How do you grip a surface that is greasy in one spot and charged in the next? That is the problem posed by this site on a DUF3297 family protein from Limnohabitans. Phenylalanines and isoleucines offer an oily patch that rewards snug, water-shy side chains. Around them sit aspartates and glutamates that want a positive partner, along with an arginine that wants the opposite. A binder has to serve both tastes at once, and a side chain that suits one neighbor may offend the next.

The binder here is a 65-residue minibinder that meets the target with two helices and the loop between them. Changes are tried in turn, each on the best design so far. Every structure and every outcome below is computed; nothing has been measured in a lab.

Target sequence: MTDTTRPELPDHLSIDPRSPHFVAAIFEHDIGIRFNGKERADVEEYCISEGWIKVPAGKTVDRKGNPLMLKLKGKVEAFYK
Starting design: GKESEADVEVEELKRYYRLYRILRERAKSGSPILSRIVRRIYRLIVEMIKRNPELLKELIKMEKQ

Co-folded model of the target and the binder:
């Protein structure tokens, strides 16, 4: 695909607006994340070069109301839908 | 000082609320990732208001504009 009007998907991205890895321009588009070849809808942060994603650890939240996170190591791919 | 911190928090609230409105609208198209972001920003705004109730007045002003 040669659509150059969408920004390049970054190596490290977070859906947390307080994170330095949050890039609002990316979220103007619909994106998907695959982990070990399987798309996951619960990815809240990823890093492709380091090979991990962060997903919620069930119902548990911290004091700020953010879910407690699990860091899962594996192959990460990000793509525009 | 404390006035400077209050001003920073108001500006932070304004940024999050504007983003919330934009992304909430885009999430109507059925994007799970956008829906999670919207919920996260909503929770963040609620927590900010819980910690500083005066921020609710600022939020109401923004809704009326």
């Amino acid at each position: 695909m040669t659509d150059t009007t969408r920004p390049e998907l970054p190596d490290h991205l977070s859906i947390d607006p307080r994170s330095p890895h949050f890039v609002a321009a990316i979220f103007e588009h619909d994106i998907g994340i695959r982990f070990n070849g399987k798309e996951r809808a619960d990815v809240e942060e990823y890093c492709i070069s380091e090979g991990w994603i962060k997903v919620p650890a069930g119902k548990t939240v911290d004091r700020k109301g953010n879910p407690l996170m699990l860091k899962l190591k594996g192959k990460v791919e990000a793509f525009y839908k | 000082g404390k006035e400077s911190e209050a001003d920073v928090e108001v500006e932070e609230l304004k940024r999050y609320y504007r983003l919330y409105r934009i992304l909430r609208e885009r999430a109507k198209s059925g994007s799970p990732i956008l829906s999670r972001i919207v919920r996260r920003i909503y929770r963040l705004i609620v927590e900010m208001i819980k910690r500083n109730p005066e921020l609710l007045k600022e939020l109401i002003k923004m809704e009326k504009q």

I'd be much obliged if you could tell me whether leucine 23 to valine improves the affinity of this binder for the target. Leu23 sits on the binder's first helix, where it makes only slight contact with the target's Phe27.

Result: Yes, affinity is predicted to improve. Val23 now rests firmly against Phe27, and binder Leu34 picks up a contact with the target's Asp30. The smaller side chain probably fits better beside the phenylalanine ring. Valine 23 carries forward into the best design so far.

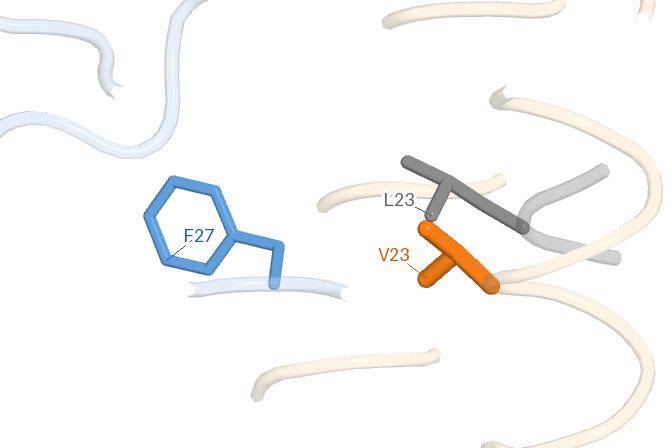
Leucine 23 to valine beside the target's Phe27, with the old side chain in gray, the new one in orange and the target's residues in blue. Throughout, dashed lines are the polar contacts of just the one model drawn; a bond that most other predictions lack is treated as absent in the text.

True or false: serine 31 to lysine plus arginine 36 to lysine would cost the binder some of its binding to the target. Ser31, in the loop, hydrogen-bonds with the target's Asp30. Arg36, on the second helix, lies against the target's Ile15 and Asp42 and forms a salt bridge with Glu44.

Result: True, some binding is predicted to be lost. Lys36 keeps the salt bridge with Glu44 but gives up Ile15 and Asp42, while Lys31 has little more than a passing touch on Asp30. Losing those contacts probably matters more than keeping the positive charge, though the pair can't be split. The best design so far stays as it was.

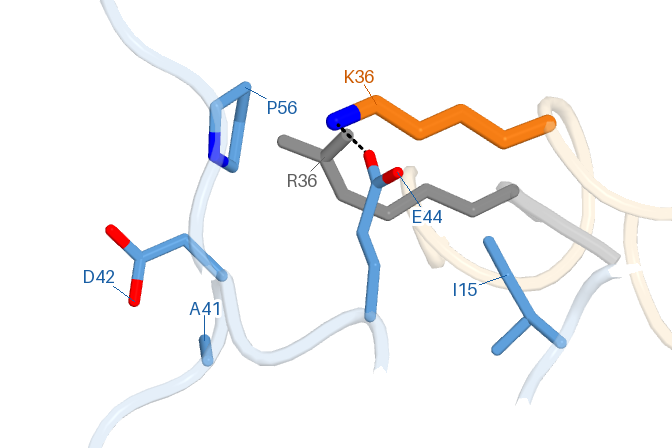
Arginine 36 to lysine, drawn with the target's Ile15, Ala41, Asp42, Glu44 and Pro56.

Quick sanity check on isoleucine 33 to tryptophan with isoleucine 37 to tyrosine: gain, loss, or wash? Both residues are on the binder's second helix. Ile33 lies against the target's Ile31, and Ile37 nestles against Ile15 and Phe27.

Result: Loss, by prediction. The model can't place this mutant with confidence, so its new contacts can't be read. Two large aromatic side chains may simply be too bulky for a space that held two isoleucines. Neither change is kept.

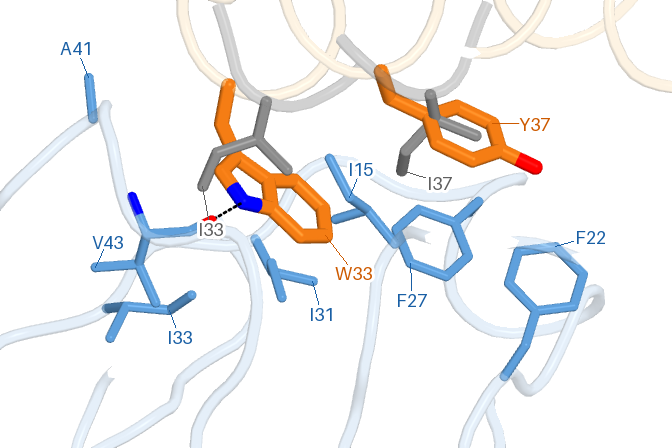
Isoleucine 33 to tryptophan and isoleucine 37 to tyrosine, near the target's Ile15, Phe22, Phe27, Ile31, Ile33, Ala41 and Val43.

Should I expect leucine 34 to phenylalanine to boost binding? Leu34 is on the second helix, in contact with the target's Phe27 and Asp30.

Result: No, expect a decline, according to the model. Phe34 still meets Phe27 and Asp30, but its neighbors fare less well: binder Val23 loses Phe27, Ile33 loses the target's Ile31, and Leu44 loses Pro17. The bulkier ring probably crowds the residues around it. Leucine 34 stays.

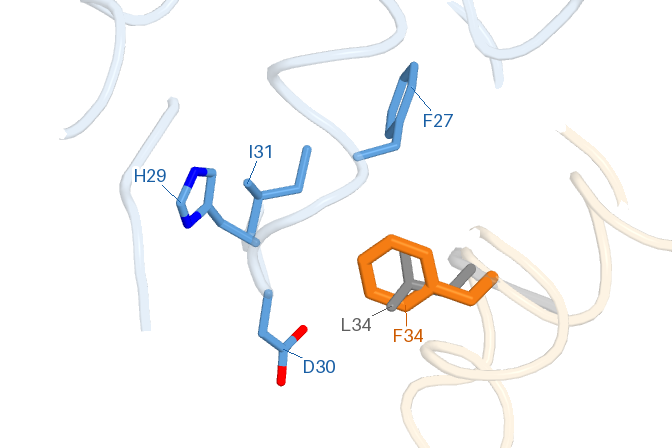
Leucine 34 to phenylalanine, facing the target's Phe27, His29, Asp30 and Ile31.

Does combining valine 23 to proline with proline 32 to glycine weaken the interaction between the binder and the target? Val23 leans on the target's Phe27 from the first helix, and Pro32 covers Ala41 from the start of the second.

Result: Yes, it is predicted to weaken the interaction. Pro23 hardly meets Phe27, and Gly32 hardly meets Ala41. Glycine has no side chain to offer, which likely explains the second of those losses, but the two changes can't be judged apart. The best design so far is unchanged.

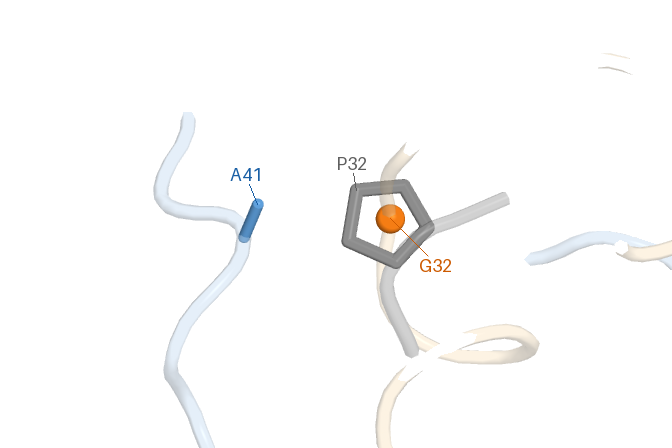
Proline 32 to glycine, next to the target's Ala41.

Before I put proline 32 to lysine and arginine 40 to lysine on the order sheet, tell me: do they hurt binding to the target? Pro32 covers the target's Ala41. Arg40, farther along the second helix, touches Ile15, Asp16 and Pro17 and forms salt bridges with Asp16 and Glu44.

Result: No, the pair is predicted to help. Lys32 keeps Ala41. Lys40 keeps Ile15, Pro17 and the Glu44 salt bridge but lets go of Asp16, while binder Ile41 gains Pro17. The contacts don't explain the improvement well, or say which lysine deserves the credit. Both carry forward.

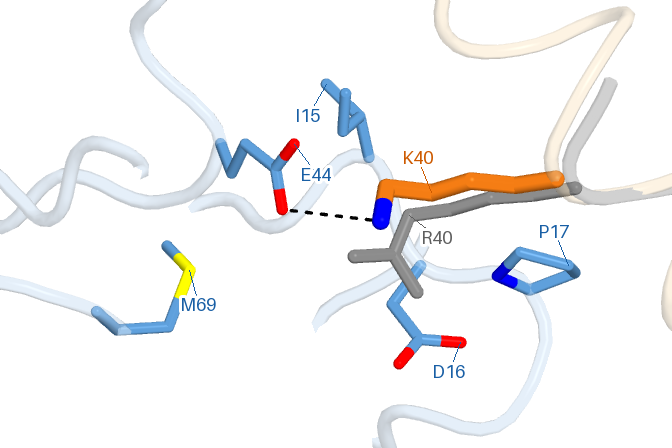
Arginine 40 to lysine, among the target's Ile15, Asp16, Pro17, Glu44 and Met69.

I'd be much obliged if you could tell me whether leucine 34 to arginine, made together with arginine 36 to isoleucine, improves the affinity of this binder for the target. Leu34 touches the target's Phe27 and Asp30, while Arg36 meets Asp42 and holds a salt bridge with Glu44.

Result: No, affinity is predicted to drop a long way. The mutant has no trustworthy modelled position, so there are no new contacts to report. The likely trouble is a charge placed by Phe27 and an oily side chain placed by two acids. Both changes are dropped.

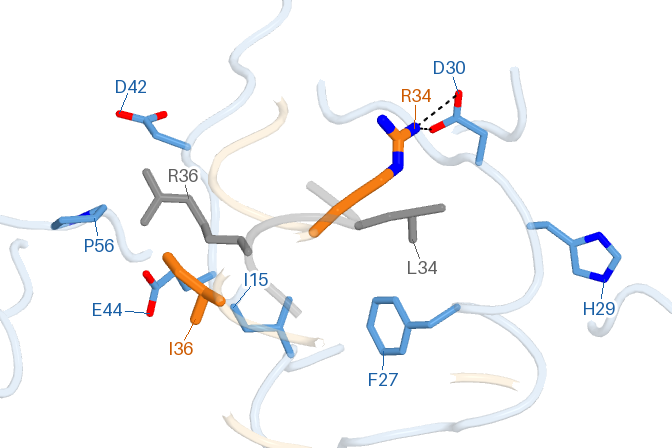
Leucine 34 to arginine and arginine 36 to isoleucine, near the target's Ile15, Phe27, His29, Asp30, Asp42, Glu44 and Pro56.

True or false: leucine 19 to threonine plus isoleucine 22 to arginine would cost the binder some of its binding to the target. Both sit on the first helix, Leu19 against the target's Phe22 and Ala24, and Ile22 against Glu28.

Result: False; the binder is predicted to gain binding. Thr19 holds on to Phe22 and Ala24, and Arg22 adds a salt bridge with Glu28. Opposite charges make that new pairing an obvious suspect, but this mutant alone can't show which change helps. Both carry forward.

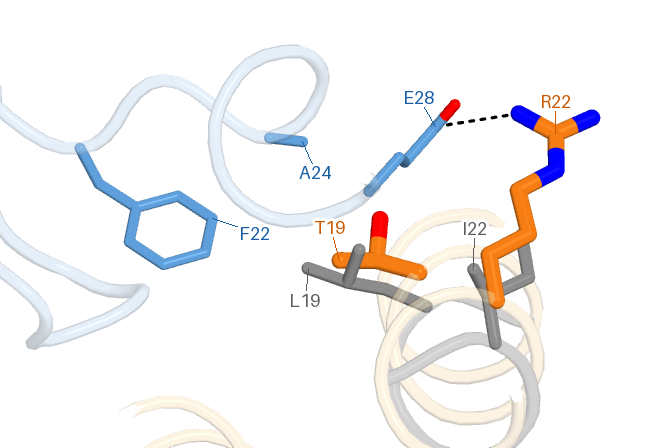
Leucine 19 to threonine and isoleucine 22 to arginine, beside the target's Phe22, Ala24 and Glu28.

Quick sanity check on serine 31 to tyrosine with lysine 40 to methionine: gain, loss, or wash? Ser31 hydrogen-bonds with the target's Asp30. Lys40 touches Ile15 and Glu44 and forms a salt bridge with Glu44.

Result: Loss, and a large one by prediction. Again the model settles on no reliable placement. Methionine carries no charge, so it can't replace the salt bridge to Glu44, which may be part of the damage. The best design so far keeps Ser31 and Lys40.

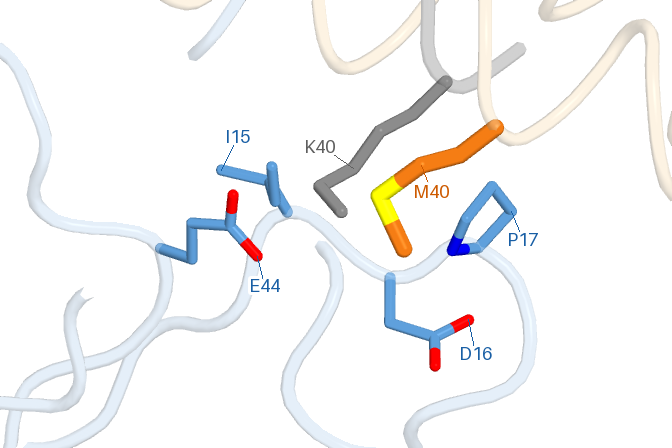
Lysine 40 to methionine, near the target's Ile15, Asp16, Pro17 and Glu44.

Should I expect threonine 19 to methionine to boost binding? Thr19 lies against the target's Phe22 and Ala24.

Result: No, expect a decline, the prediction says. Met19 touches the same two target residues, and binder Ile33 even gains Ala41. The contacts leave this drop unexplained. Threonine 19 stays.

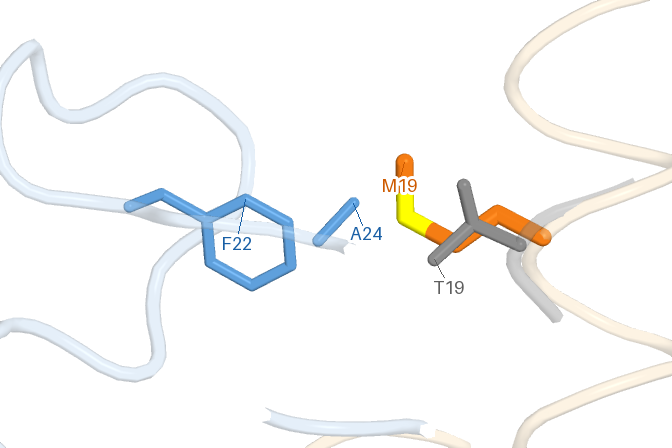
Threonine 19 to methionine, against the target's Phe22 and Ala24.

Does tyrosine 16 to leucine, paired with isoleucine 37 to valine, weaken the interaction between the binder and the target? Tyr16, on the first helix, sits on the target's Pro17. Ile37, on the second, reaches Ile15, Phe22 and Phe27.

Result: No, the interaction is predicted to tighten. Val37 keeps all three of its partners despite being smaller, while Leu16 mostly lets go of Pro17. Elsewhere, binder Ile33 gains Ala41 and Lys40 gains Asp16. A slimmer side chain at 37 may let the helix settle better, but the two changes arrive together and share the credit. Both carry forward.

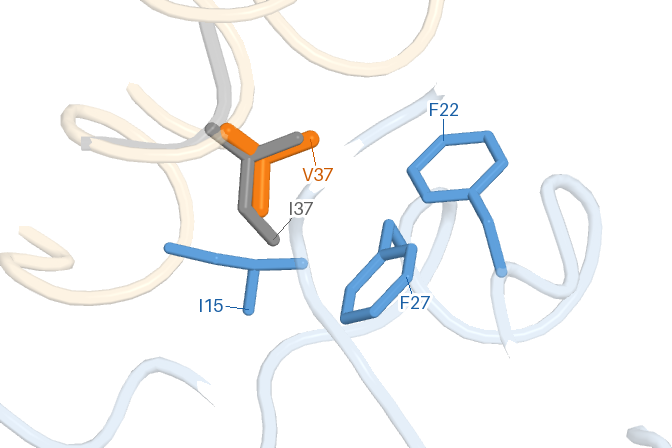
Isoleucine 37 to valine, facing the target's Ile15, Phe22 and Phe27.

Before I put arginine 22 to isoleucine on the order sheet, tell me: does it hurt binding to the target? Arg22 touches the target's Glu28 and forms a salt bridge with it.

Result: No, it's predicted to be essentially neutral. Ile22 still touches Glu28, but the salt bridge is gone, and so is binder Arg26's contact with His29. The charge pairing probably adds little here, which suggests that threonine 19 did more of the work when the two arrived together. The best design so far keeps Arg22.

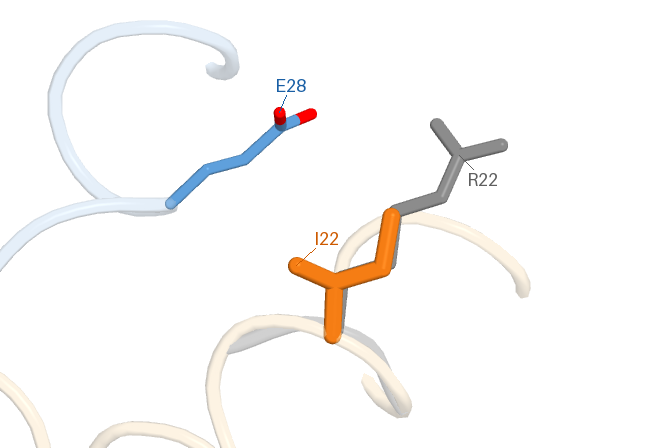
Arginine 22 to isoleucine, beside the target's Glu28.

I'd be much obliged if you could tell me whether arginine 51 to glutamate improves the affinity of this binder for the target. Arg51, toward the end of the second helix, sits near the target's Arg18, a pairing of like charges.

Result: No, affinity is predicted to hold steady. The clash of charges is gone, yet Glu51 makes no lasting contact with the target. The spot is probably too loosely engaged for its charge to count for much. Arginine 51 stays.

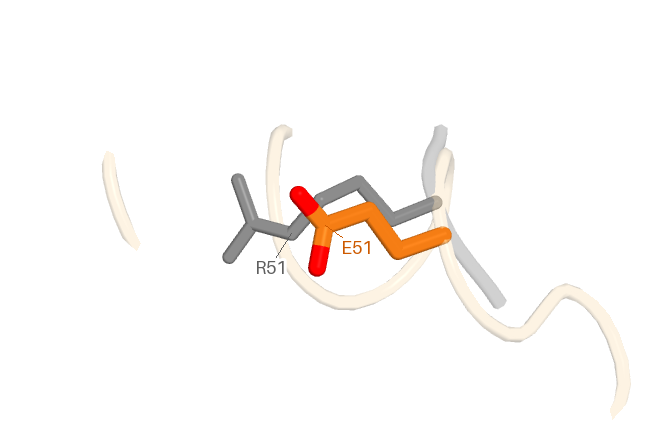
Arginine 51 to glutamate, with no target residue close enough to be drawn.

True or false: arginine 22 to isoleucine plus isoleucine 33 to phenylalanine would cost the binder some of its binding to the target. Arg22 has its salt bridge with the target's Glu28, and binder Ile33 rests on Ile31 and Ala41.

Result: False; binding is predicted to be retained. Phe33 reaches the target's Ile15, Phe27, Ile31 and Ile33, but Ala41 loses its contacts with both binder residue 33 and Lys32. New oily contacts are probably offset by those lost nearby. The best design so far stands.

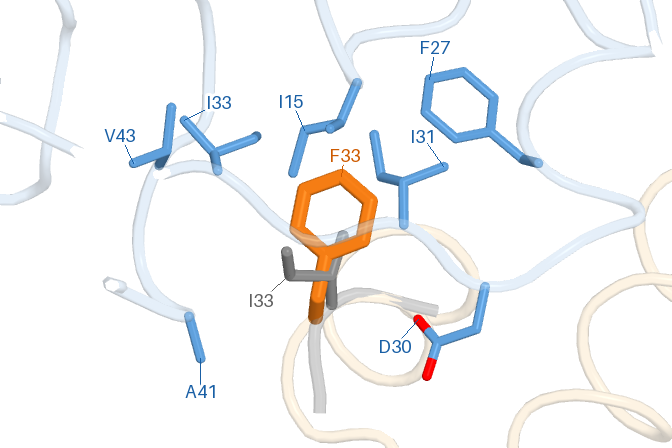
Isoleucine 33 to phenylalanine, among the target's Ile15, Phe27, Asp30, Ile31, Ile33, Ala41 and Val43.

Quick sanity check on arginine 15 to phenylalanine with arginine 22 to isoleucine: gain, loss, or wash? Arg15, on the first helix, has no steady contact with the target, while Arg22 pairs with Glu28.

Result: Wash, as predicted. Phe15 finds the target's Ala24, and Ile22 keeps touching Glu28 without the salt bridge. One extra contact with a residue as small as alanine probably buys little. Neither change is adopted.

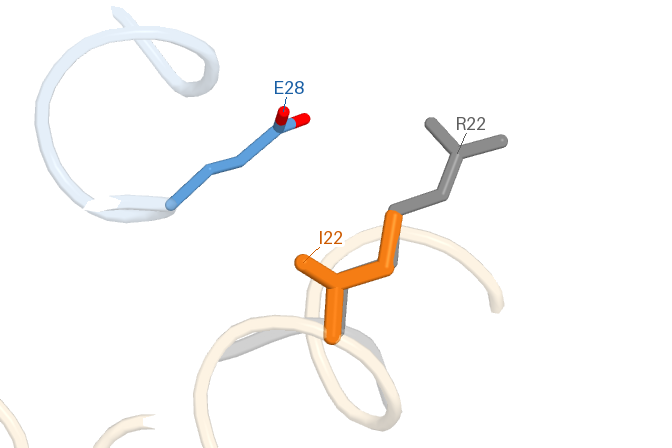
Arginine 22 to isoleucine, shown with the target's Glu28.

Should I expect glutamate 47 to aspartate to boost binding? Glu47, on the second helix, only grazes the target's Arg18.

Result: No, expect no change, on the model's reckoning. Asp47 does form a salt bridge with Arg18, and still the prediction doesn't move. The negative charge was there already, so the change may offer little that is new. Glutamate 47 stays.

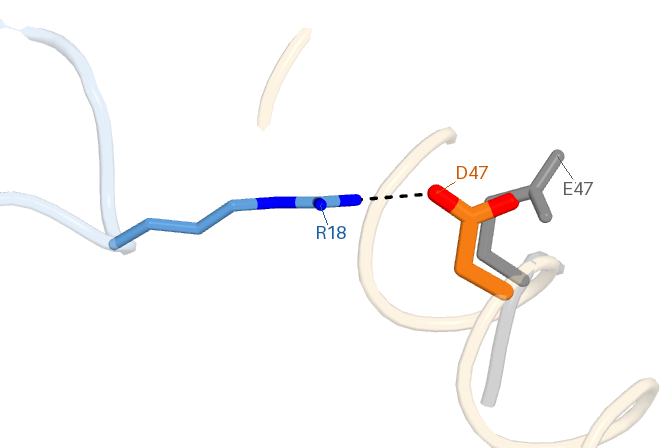
Glutamate 47 to aspartate, near the target's Arg18.

Does isoleucine 33 to phenylalanine, together with leucine 44 to threonine, weaken the interaction between the binder and the target? Binder Ile33 rests on the target's Ile31 and Ala41, and Leu44 on Pro17 and Arg18.

Result: No, the interaction is predicted to be essentially unaffected. Phe33 touches Ile15, Phe27, Ile31, Ile33 and Ala41 on the target, and Thr44 keeps both of Leu44's partners. Meanwhile Val37 loses Phe22 and Lys40 loses Asp16, so gains and losses probably balance. The best design so far is unchanged.

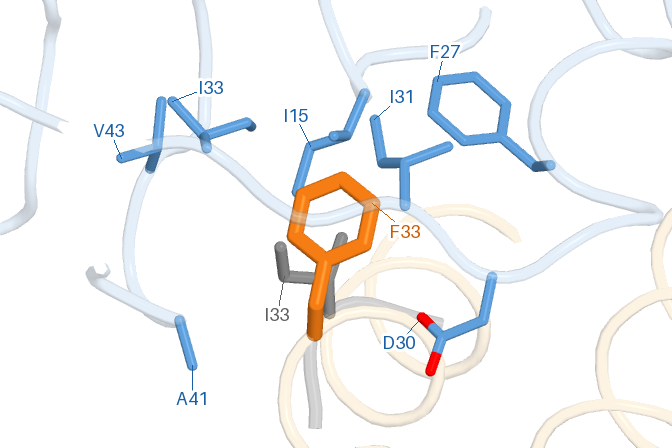
Isoleucine 33 to phenylalanine, with the target's Ile15, Phe27, Asp30, Ile31, Ile33, Ala41 and Val43.

Before I put arginine 22 to isoleucine and lysine 50 to arginine on the order sheet, tell me: do they hurt binding to the target? Arg22 pairs with the target's Glu28, and Lys50, on the second helix, has no steady contact.

Result: No, the pair is predicted to be essentially neutral. Ile22 keeps Glu28 without the salt bridge, and Arg50 is as detached as the lysine was. Swapping one positive side chain for another away from the interface probably changes little. Neither is kept.

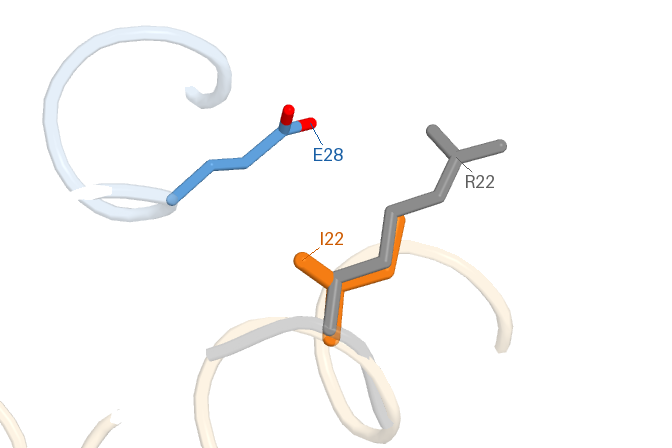
Arginine 22 to isoleucine, next to the target's Glu28.

The overall best is therefore the design that took on leucine 16 and valine 37 last. It also carries threonine 19, arginine 22, valine 23, lysine 32 and lysine 40, and it is predicted to bind far better than the start.

Final design: GKESEADVEVEELKRLYRTYRRVRERAKSGSKILSRVVRKIYRLIVEMIKRNPELLKELIKMEKQ

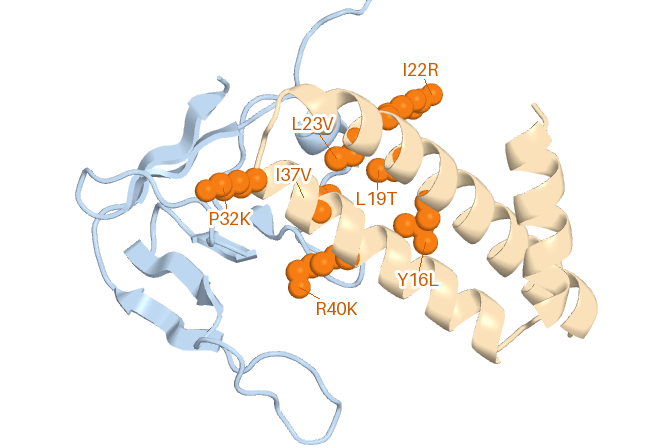
The whole final complex, with the target in pale blue, the binder in pale orange and the side chains that differ from the start as orange spheres.

So what does this target want from a binder? The predictions favor compact, oily side chains around Phe22 and Phe27: valine at 23, leucine at 34 and valine at 37. Phenylalanine at 34 is predicted to hurt on its own. Tyrosine at 37 fares badly too, though only alongside tryptophan at 33. Position 33 itself accepts isoleucine or phenylalanine about equally.

Near the acids, they favor keeping arginine at 36 for Asp42 and Glu44, and lysine at 40 for Glu44. Serine at 31, facing Asp30, also looks worth keeping. Uncharged replacements at 36 and 40 go with the largest predicted losses, but always with a partner change, so the blame is shared. Lysine at 32 is a reasonable choice over Ala41, where glycine came out worse in company with proline 23.

At 19, threonine is favored over methionine, for reasons the contacts don't reveal. More charge pairing isn't automatically better: the salt bridge from 22 to Glu28 looks dispensable, and so does a new one from 47 to Arg18. Positions 50 and 51 also look forgiving. The main things to avoid are bulk at 34, and trading away the positive charges at 36 and 40.